The target is a WXG100 family type VII secretion target from Lachnospiraceae.

Target sequence: MGANDEQVKHLDSERFGEVIKDFESGIKEYERIIDGVKTTTSTLFMYWQGEGKKQFEKDYTKIYRQLEDVSDVLYDLRDALVDAQAAYIKTDEEIAKLASTQS

Starting antibody Fv, numbered sequentially along each chain: VH: EVQLVESGGGLVQPGGSLRLSCAASGYTFTDHSIHWVRQAPGKGLEWVARVYPRTGDTSYNQKFKGRFTLSVDNSKNTAYLQMNSLRAEDTAVYYCARSLTKWWGQGTLVTVSS VL: DIQMTQSPSSLSASVGDRVTITCRSSQSLNENYVLNLLHWYQQKPGKAPKLLIYTASRLQSGVPSRFSGSGSGTDFTLTISSLQPEDFATYFCSQSYNTPWTFGQGTKVEIK

Here is the predicted structure of the unmutated complex.
């Protein structure tokens, strides 16, 4: 474990940034998928009439709103990762400052 | 920096109408829902409605059935709460808030009185 | 609709006291997931609510570590380990598990 601590921390910070970007790309793909479901379901509703449709549409709308709420949660998790990255960088800078002061 | 700024509050007579605005900045407006939450003087918090700007989809507290309409203008990063047929019990500070809501606006006061 | 019931509705405490506030939901907030969509807010007079704890136990950035949250399902607790002068405020829980989002009635923490 006696590897270069500065290089390891630097690499972890860059990897952290890459993970955040990948996470956000995943959220965008999720949104694209639920948009496709909405489009397909809207097409179904164009051709469907009657009381069976009304109940199905109510159920679908509730489920779709829950899918949108997942997107909100995912973006809030992305923000938490950004906060964690910022804290990691700040700690690394403070350690480097202390090391230079003692040399 | 994320900011939400409400405007459009004021004094209105019962039966009147008022449109509140929530101007958002510091983030991608279409990434997060916008909620309206109100607080009557000395009372707790009450969820009014939400809109998801990316889709325009809305959900309302049934308590306000038919009287309140929430919309967005994505070109202005702004959500609107149209309030009609106002009653004295609608007197409250109205806040807009984002998502699970780390960020709230400072609120705009609506007073419904003769 | 999910009802959120806080206890107590008010309390008096001295600086340095340990304060515990509870919140109970009328249905489970983590039925399909491990995350409890239960949040705690602090509100001072004339100010907007401020998020303290999200998803039952996670401390929001910039919030002092004397605040902690615990619980799952239907029973949740906010704890202030050593009350400070700036902590005299009203505290709310809320759920974002299902619409309409609902809030507890609030707990006012006053100086003794």
């Amino acid at each position: 474990m006696g590897a270069n601590d500065e290089q390891v921390k630097h690499l972890d910070s860059e990897r952290f940034g890459e993970v955040i970007k990948d996470f956000e790309s995943g959220i965008k793909e999720y949104e694209r998928i639920i948009d496709g479901v909405k489009t397909t379901t809207s097409t179904l509703f164009m051709y469907w009439q009657g009381e069976g449709k009304k109940q199905f549409e109510k159920d679908y709308t509730k489920i779709y709103r829950q899918l949108e709420d997942v997107s909100d949660v995912l973006y809030d998790l992305r923000d938490a990762l950004v906060d964690a990255q910022a804290a990691y960088i700040k700690t690394d800078e403070e350690i480097a400052k202390l090391a230079s002061t003692q040399s | 920096e994320v900011q939400l700024v409400e405007s459009g509050g004021g004094l209105v007579q019962p039966g009147g109408s008022l449109r509140l605005s929530c101007a958002a900045s510091g983030y991608t407006f279409t990434d997060h829902s916008i909620h309206w939450v109100r607080q009557a003087p000395g009372k707790g918090l009450e969820w009014v409605a939400r809109v998801y700007p990316r889709t325009g989809d809305t959900s309302y507290n049934q308590k306000f059935k038919g009287r309140f309409t929430l919309s967005v203008d994505n070109s202005k990063n702004t959500a609107y709460l149209q309030m009609n047929s106002l009653r004295a019990e609608d007197t409250a500070v109205y806040y807009c808030a984002r998502s699970l809501t780390k960020w709230w606006g400072q609120g705009t006061l609506v007073t419904v009185s003769s | 609709d999910i009802q959120m019931t806080q206890s107590p509705s008010s309390l008096s405490a001295s600086v340095g006291d340990r304060v515990t506030i509870t919140c109970r939901s009328s249905q489970s907030l983590n039925e399909n997931y491990v995350l409890n969509l239960l949040h705690w807010y602090q509100q001072k007079p004339g100010k907007a609510p401020k998020l303290l704890i999200y998803t039952a136990s996670r401390l929001q950035s910039g919030v002092p570590s004397r605040f902690s949250g615990s619980g799952s399902g239907t029973d949740f607790t906010l704890t202030i380990s050593s009350l400070q002068p700036e902590d005299f405020a009203t505290y709310f829980c809320s759920q974002s598990y299902n619409t309409p989002w609902t809030f507890g009635q609030g707990t006012k923490v006053e100086i003794k």

All structures and binding effects described here are predicted by computation, and none is measured.

Trial 1 makes three VH edits: R to N at position 54, T to N at position 55 and L to F at position 100. The variant ranks worse than the starting design and is dropped. Originally, VH R54 forms salt bridges with target E31 and D35, VH T55 hydrogen-bonds to target E68, and VH L100 meets target D76 through packing and a backbone hydrogen bond. The variant cannot be placed reliably, so its contacts are unknown, though losing the arginine's charge is a plausible cost.

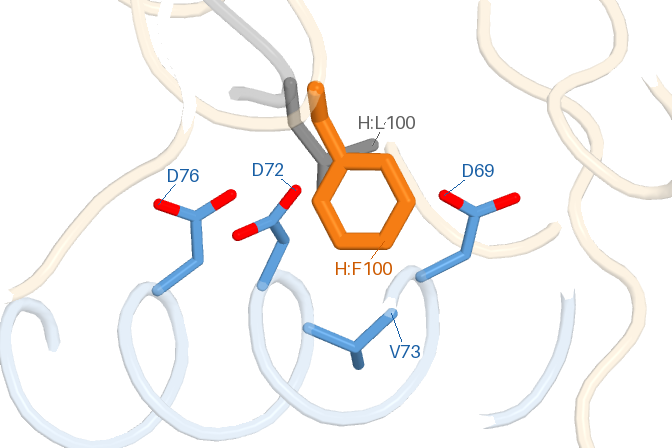
VH L to F at position 100 with target D69, D72, V73 and D76; close-ups show the old side chain in gray, the new in orange and target residues in blue. Each close-up shows one of several predicted models, with close polar atoms joined by dashes; the discussion ignores those that don't recur across predictions.

Trial 2 changes D to R at position 31 of VH. This is computed to be strongly favorable and becomes the best design so far. In CDR-H1, the aspartate pairs with target K28 but lies near the like-charged E24. Arginine reverses the arrangement, bridging to target E24 while approaching the positive K28 and R78. Both side chains rest against target Y75. Elsewhere, VH H32 gains a hydrogen bond to target D72, and VH L100 loses its packing. Since some repulsion remains, the benefit may reflect a better match to the site's overall negative charge.

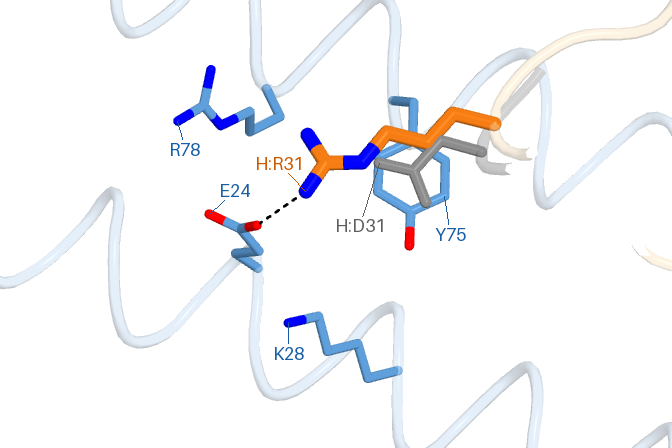
VH D to R at position 31, with target E24, K28, Y75 and R78.

Trial 3 combines P to T at position 53 and L to M at position 100 in VH with L to R at position 37 in VL. It ranks better, and all three edits are carried forward. None of the replaced residues holds a stable contact in the preceding design. Now VH M100 packs against the hydrophobic target V73, and VL R37 forms a salt bridge with target D69. VH T53 stays unengaged, and VH H32 loses its bond to target D72. The new contacts are chemically well matched, but their contributions cannot be separated.

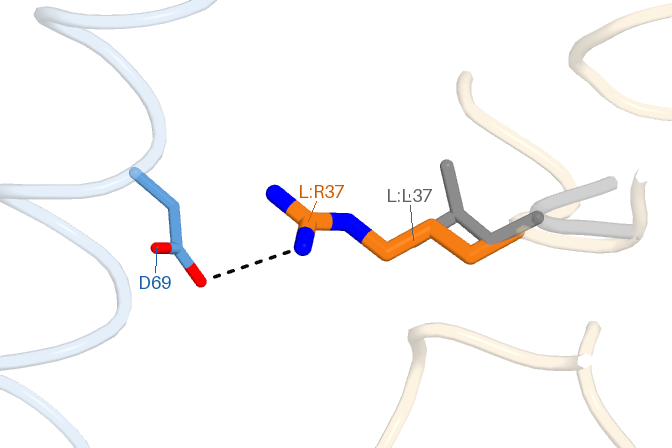
VL L to R at position 37, with target D69.

Trial 4 changes R to K at position 50, D to N at position 57 and T to Y at position 58 in VH, plus Y to L at position 97 in VL. The ranking is about level with the best design so far, which stays. The binder adopts another pose: VH K50 pairs with target D83 where arginine paired with D69, and the VL L97 backbone bonds to target R78. VH positions 57 and 58 lose their contacts, including those with target R65. The new interactions may roughly offset the lost ones.

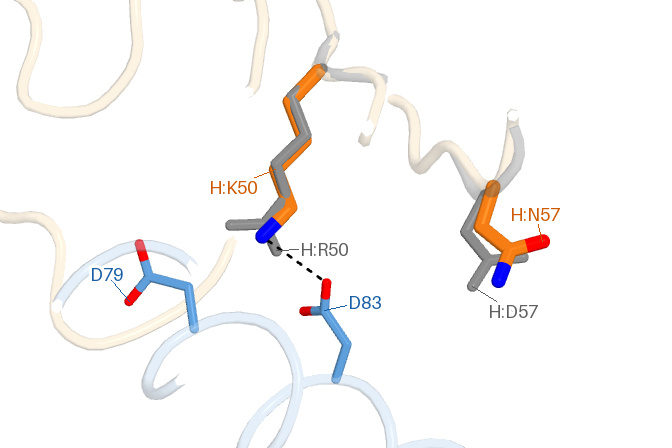
VH R to K at position 50 and D to N at position 57, with target D79 and D83 and the old binder superimposed on the new pose.

Trial 5, Y to Q at position 52 of VH, is computed to be unfavorable. The CDR-H2 tyrosine lies against target E68. Glutamine keeps that contact and adds a hydrogen bond to target D72, so the contacts alone do not explain the decline. Perhaps a broad, rigid ring covers this helical surface better than a flexible amide does.

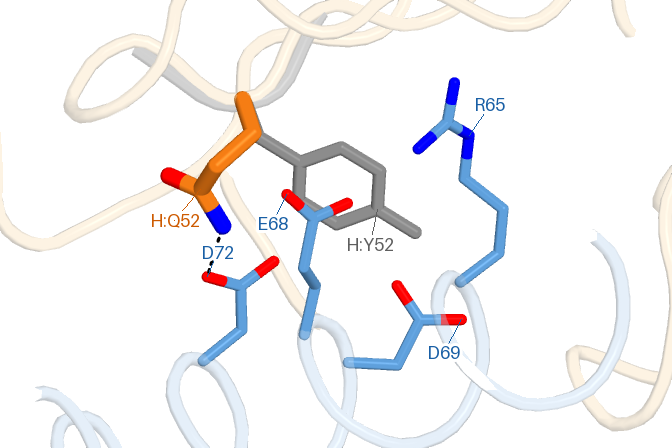
VH Y to Q at position 52, with target R65, E68, D69 and D72.

Trial 6 introduces R to N at position 31, Y to V at position 52 and D to N at position 57 in VH, with N to S at position 32 in VL. It ranks far worse. The pose changes, and none of the new residues engages the target consistently. Gone are the salt bridges from VH R31 to target E24 and from VH D57 to target K38 and R65, along with the tyrosine's packing. Removing these together probably leaves too little to hold the original orientation.

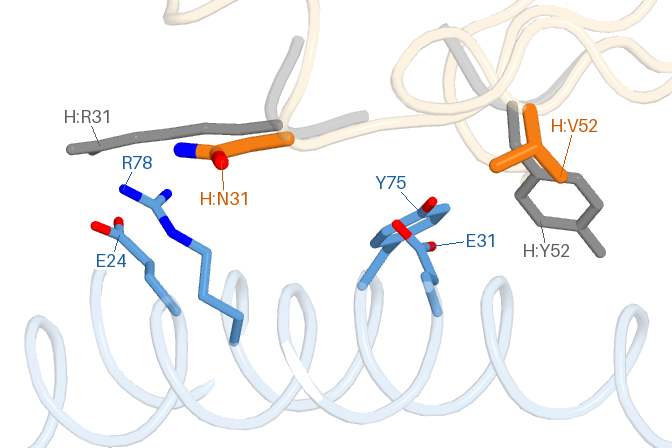
VH R to N at position 31 and Y to V at position 52, with target E24, E31, Y75 and R78 and the old binder superimposed on the new pose.

Trial 7 changes R to E at position 37 of VL. The computed effect is roughly neutral, and arginine is retained. The salt bridge to target D69 disappears, and glutamate finds no lasting partner. Tolerance of a full charge reversal suggests that this bridge contributes little, and that the gain in trial 3 may owe more to the VH edits.

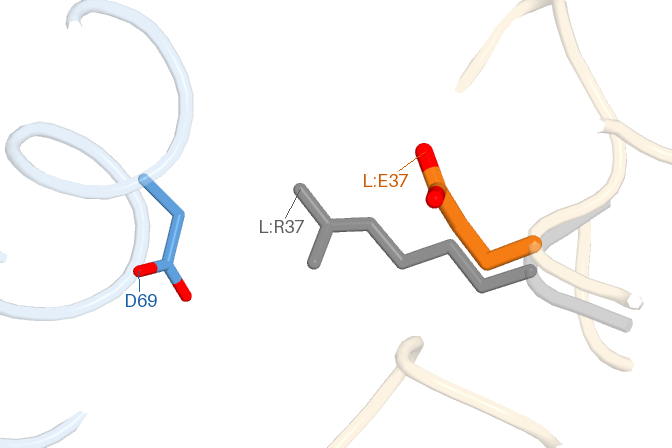
VL R to E at position 37, with target D69.

Trial 8, R to H at position 54 of VH, is computed to be strongly unfavorable. Arginine lies along target E31 and forms salt bridges with E31 and D35, whereas histidine only hydrogen-bonds to D35. A hydrogen bond to target D76 also passes from VH H32 to VH S99. Histidine is shorter and mostly uncharged at neutral pH, so this single edit suggests that the acidic patch needs arginine's reach and charge.

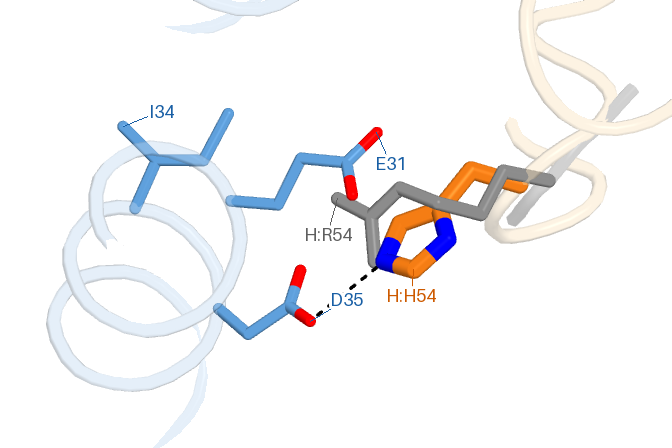
VH R to H at position 54, with target E31, I34 and D35.

Trial 9 edits VH with R to Y at position 50, D to T at position 57 and S to I at position 99. The result ranks much worse than the best design so far. VH Y50 merely grazes target R65, giving up the salt bridge to D69. VH T57 hydrogen-bonds to target K38 and E68, where aspartate had salt bridges to K38 and R65. VH I99 loses serine's contact with target D72. Relieving the repulsion between VH D57 and target E68 apparently cannot repay these combined losses.

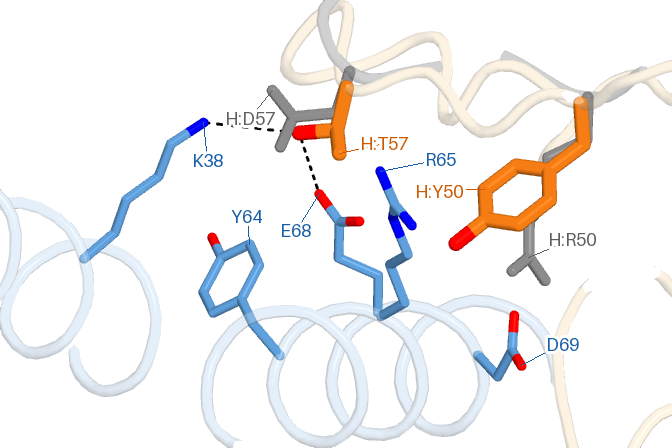
VH D to T at position 57 and R to Y at position 50, with target K38, Y64, R65, E68 and D69.

Trial 10 changes Y to S at position 52 of VH and ranks worse. The small serine loses the packing against target E68. So does VH D57, and the VH S33 backbone loses its hydrogen bond to target D72. Read alongside the glutamine result, this suggests that the ring fills useful space and may also steady its neighbors.

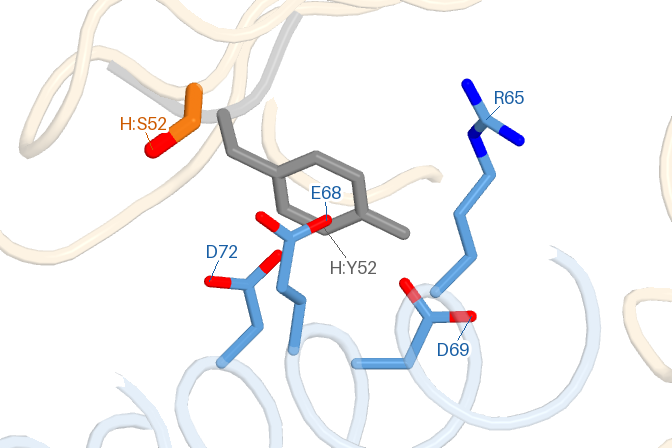
VH Y to S at position 52, with target R65, E68, D69 and D72.

Trial 11 joins Y to F at position 52 in VH with Y to T at position 33 and N to T at position 98 in VL. The ranking is essentially unchanged, and the edits are not kept. VH F52 spreads its packing from target E68 to R65 and D69 as well. VL position 33 has no stable contact either way, while VL T98 loses asparagine's hydrogen bond to target K62. The hydroxyl of VH Y52 seems dispensable, although a gain and a loss could be cancelling.

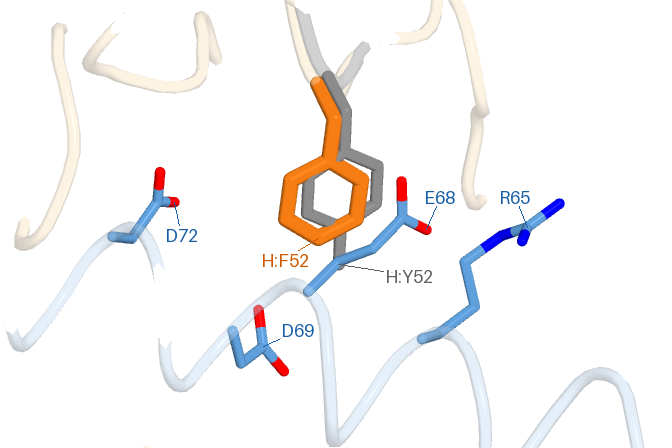
VH Y to F at position 52, with target R65, E68, D69 and D72.

Trial 12 makes R to I at position 54 and M to D at position 100 in VH, and Y to F at position 97 in VL. Together they are computed to be highly unfavorable. No dependable pose emerges, so any explanation rests on the old contacts. Isoleucine cannot reproduce the salt bridges to target E31 and D35, and aspartate puts negative charge where methionine touched target V73, amid acidic residues. Either could be costly, whereas VL Y97 only brushed target Q66.

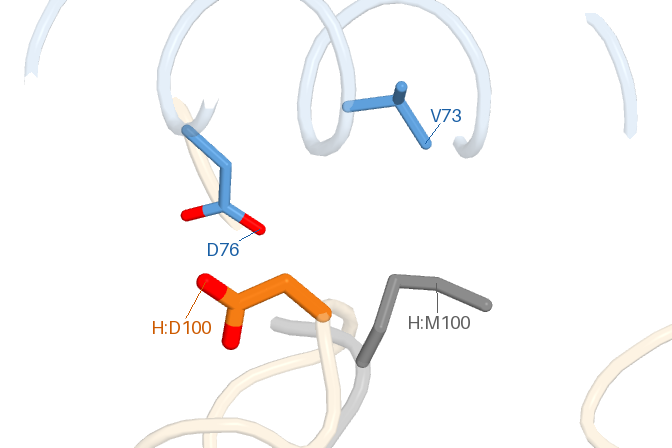
VH M to D at position 100, with target V73 and D76 and the variant superimposed on the earlier design's pose.

Trial 13 changes S to G at position 33, Y to V at position 52, S to T at position 59 and R to I at position 98, all in VH. This variant ranks far worse. VH G33 keeps the backbone hydrogen bond to target D72 but lacks serine's side-chain bond. VH V52 still meets target E68, and VH position 59 remains peripheral. VH I98 forfeits the salt bridges to target D76 and D79. That loss is a likely contributor, though it is not isolated and neighboring contacts also rearrange.

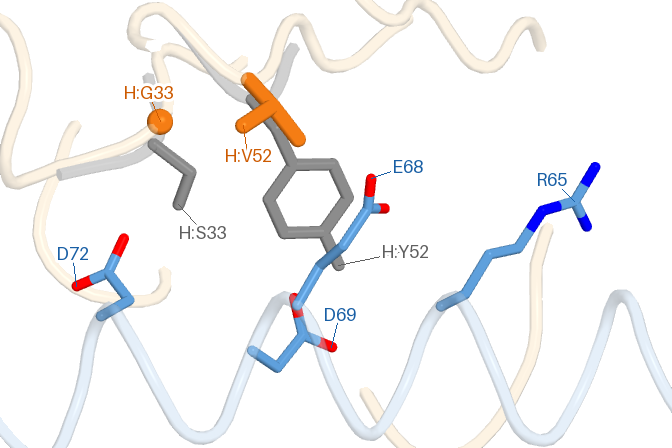
VH Y to V at position 52 and S to G at position 33, with target R65, E68, D69 and D72.

Trial 14 combines R to D at position 31, Y to R at position 52 and M to L at position 100 in VH with Y to L at position 97 in VL. The set is computed to be strongly unfavorable. VH D31 pairs with target K28 and R78, VH R52 with target E31 and D72, and VH K102 with target D83, while VH L100 returns to target D76. These attractive contacts do not account for the outcome. However, the variant undoes the edit favored in trial 2, again placing an acid beside target E24, and removes the ring at VH position 52.

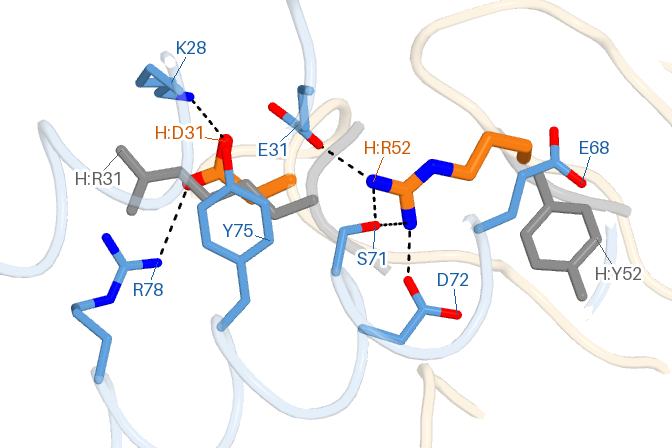
VH R to D at position 31 and Y to R at position 52, with target K28, E31, E68, D72, Y75 and R78.

Trial 15 makes R to D at position 31, Y to L at position 52 and R to A at position 54 in VH. It ranks much worse. The binder sits differently, with VH D31 skimming target V73, VH L52 against target D76 and A80, and VH A54 disengaged. The salt bridges to target E24, E31 and D35 made by the replaced arginines are lost, consistent with the single edits that favor arginine at both positions.

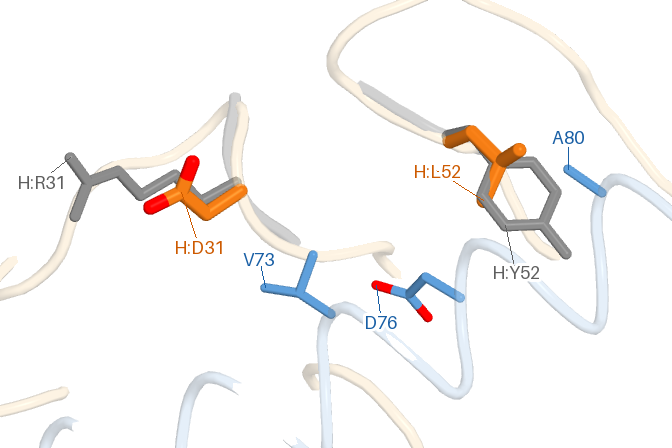
VH Y to L at position 52 and R to D at position 31, with target V73, D76 and A80 and the old binder superimposed on the new pose.

Trial 16 pairs Y to F at position 52 in VH with three VL edits: Y to T at position 33, Y to W at position 54 and Y to E at position 97. The combination is computed to be favorable, and all four edits are kept. VH F52 covers target E68, D69 and D72. VL W54, a framework residue, lies against target L77 and A80, where tyrosine had no persistent contact. VL T33 and E97 have no steady partners. VH T55 gains packing with target E68, and VL S61 with target D83. Meanwhile, VH R50 loses its bridge to target D69, and VH D57 loses its bridge to target K38 and its packing against E68. Because the first two edits also occur in the neutral trial 11, the larger tryptophan covering a hydrophobic patch is an appealing explanation, but no variant isolates it.

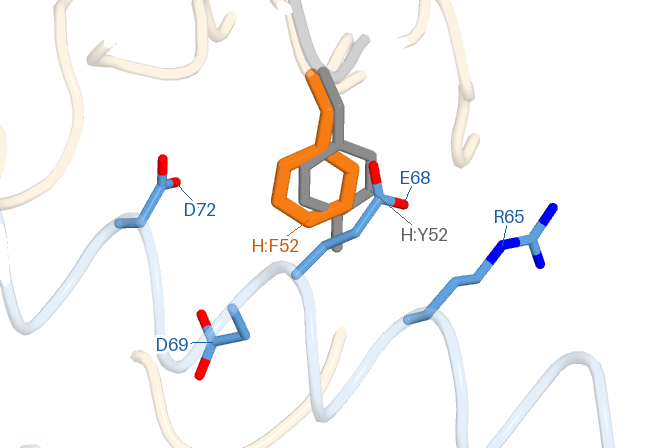
VH Y to F at position 52, with target R65, E68, D69 and D72.

The design from trial 16 is the overall best, carrying the edits of trials 2, 3 and 16. It ranks far better than the start, and its interface is predicted with moderate confidence.

Final sequence: VH: EVQLVESGGGLVQPGGSLRLSCAASGYTFTRHSIHWVRQAPGKGLEWVARVFTRTGDTSYNQKFKGRFTLSVDNSKNTAYLQMNSLRAEDTAVYYCARSMTKWWGQGTLVTVSS VL: DIQMTQSPSSLSASVGDRVTITCRSSQSLNENTVLNRLHWYQQKPGKAPKLLIWTASRLQSGVPSRFSGSGSGTDFTLTISSLQPEDFATYFCSQSENTPWTFGQGTKVEIK

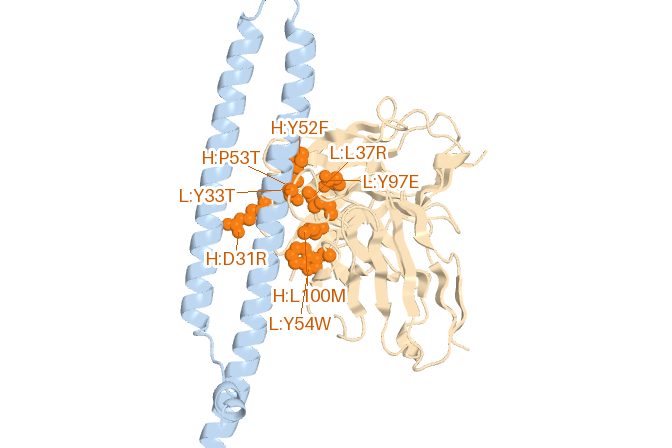
The final complex, with the target in pale blue, the binder in pale orange and side chains that differ from the start as orange spheres.

Against this acidic, helical surface, the predictions favor well-placed positive charge. The clearest cases are VH R31 beside target E24 and VH R54 beside target E31 and D35, each supported by a single edit. VH R98 and K102 pair with target D79 and D83, although neither is tested alone. Some salt bridges appear to matter much less, notably that from VL R37 to target D69.

The predictions also favor an aromatic ring, F or Y, at VH position 52 over target E68. Around it, the best design keeps small polar residues, VH S33, T55 and S99, bonding to target D72, E68 and D76 respectively, and the acidic VH D57 facing target R65. Hydrophobic side chains at VH position 100, where methionine finally rests against target D76, and at VL position 54, over target L77 and A80, are favored as parts of combined edits. For predicted binding, the things to avoid are an acid at VH position 31, replacement of VH R54, a nonaromatic residue at VH position 52, and removal of several charge pairs at once.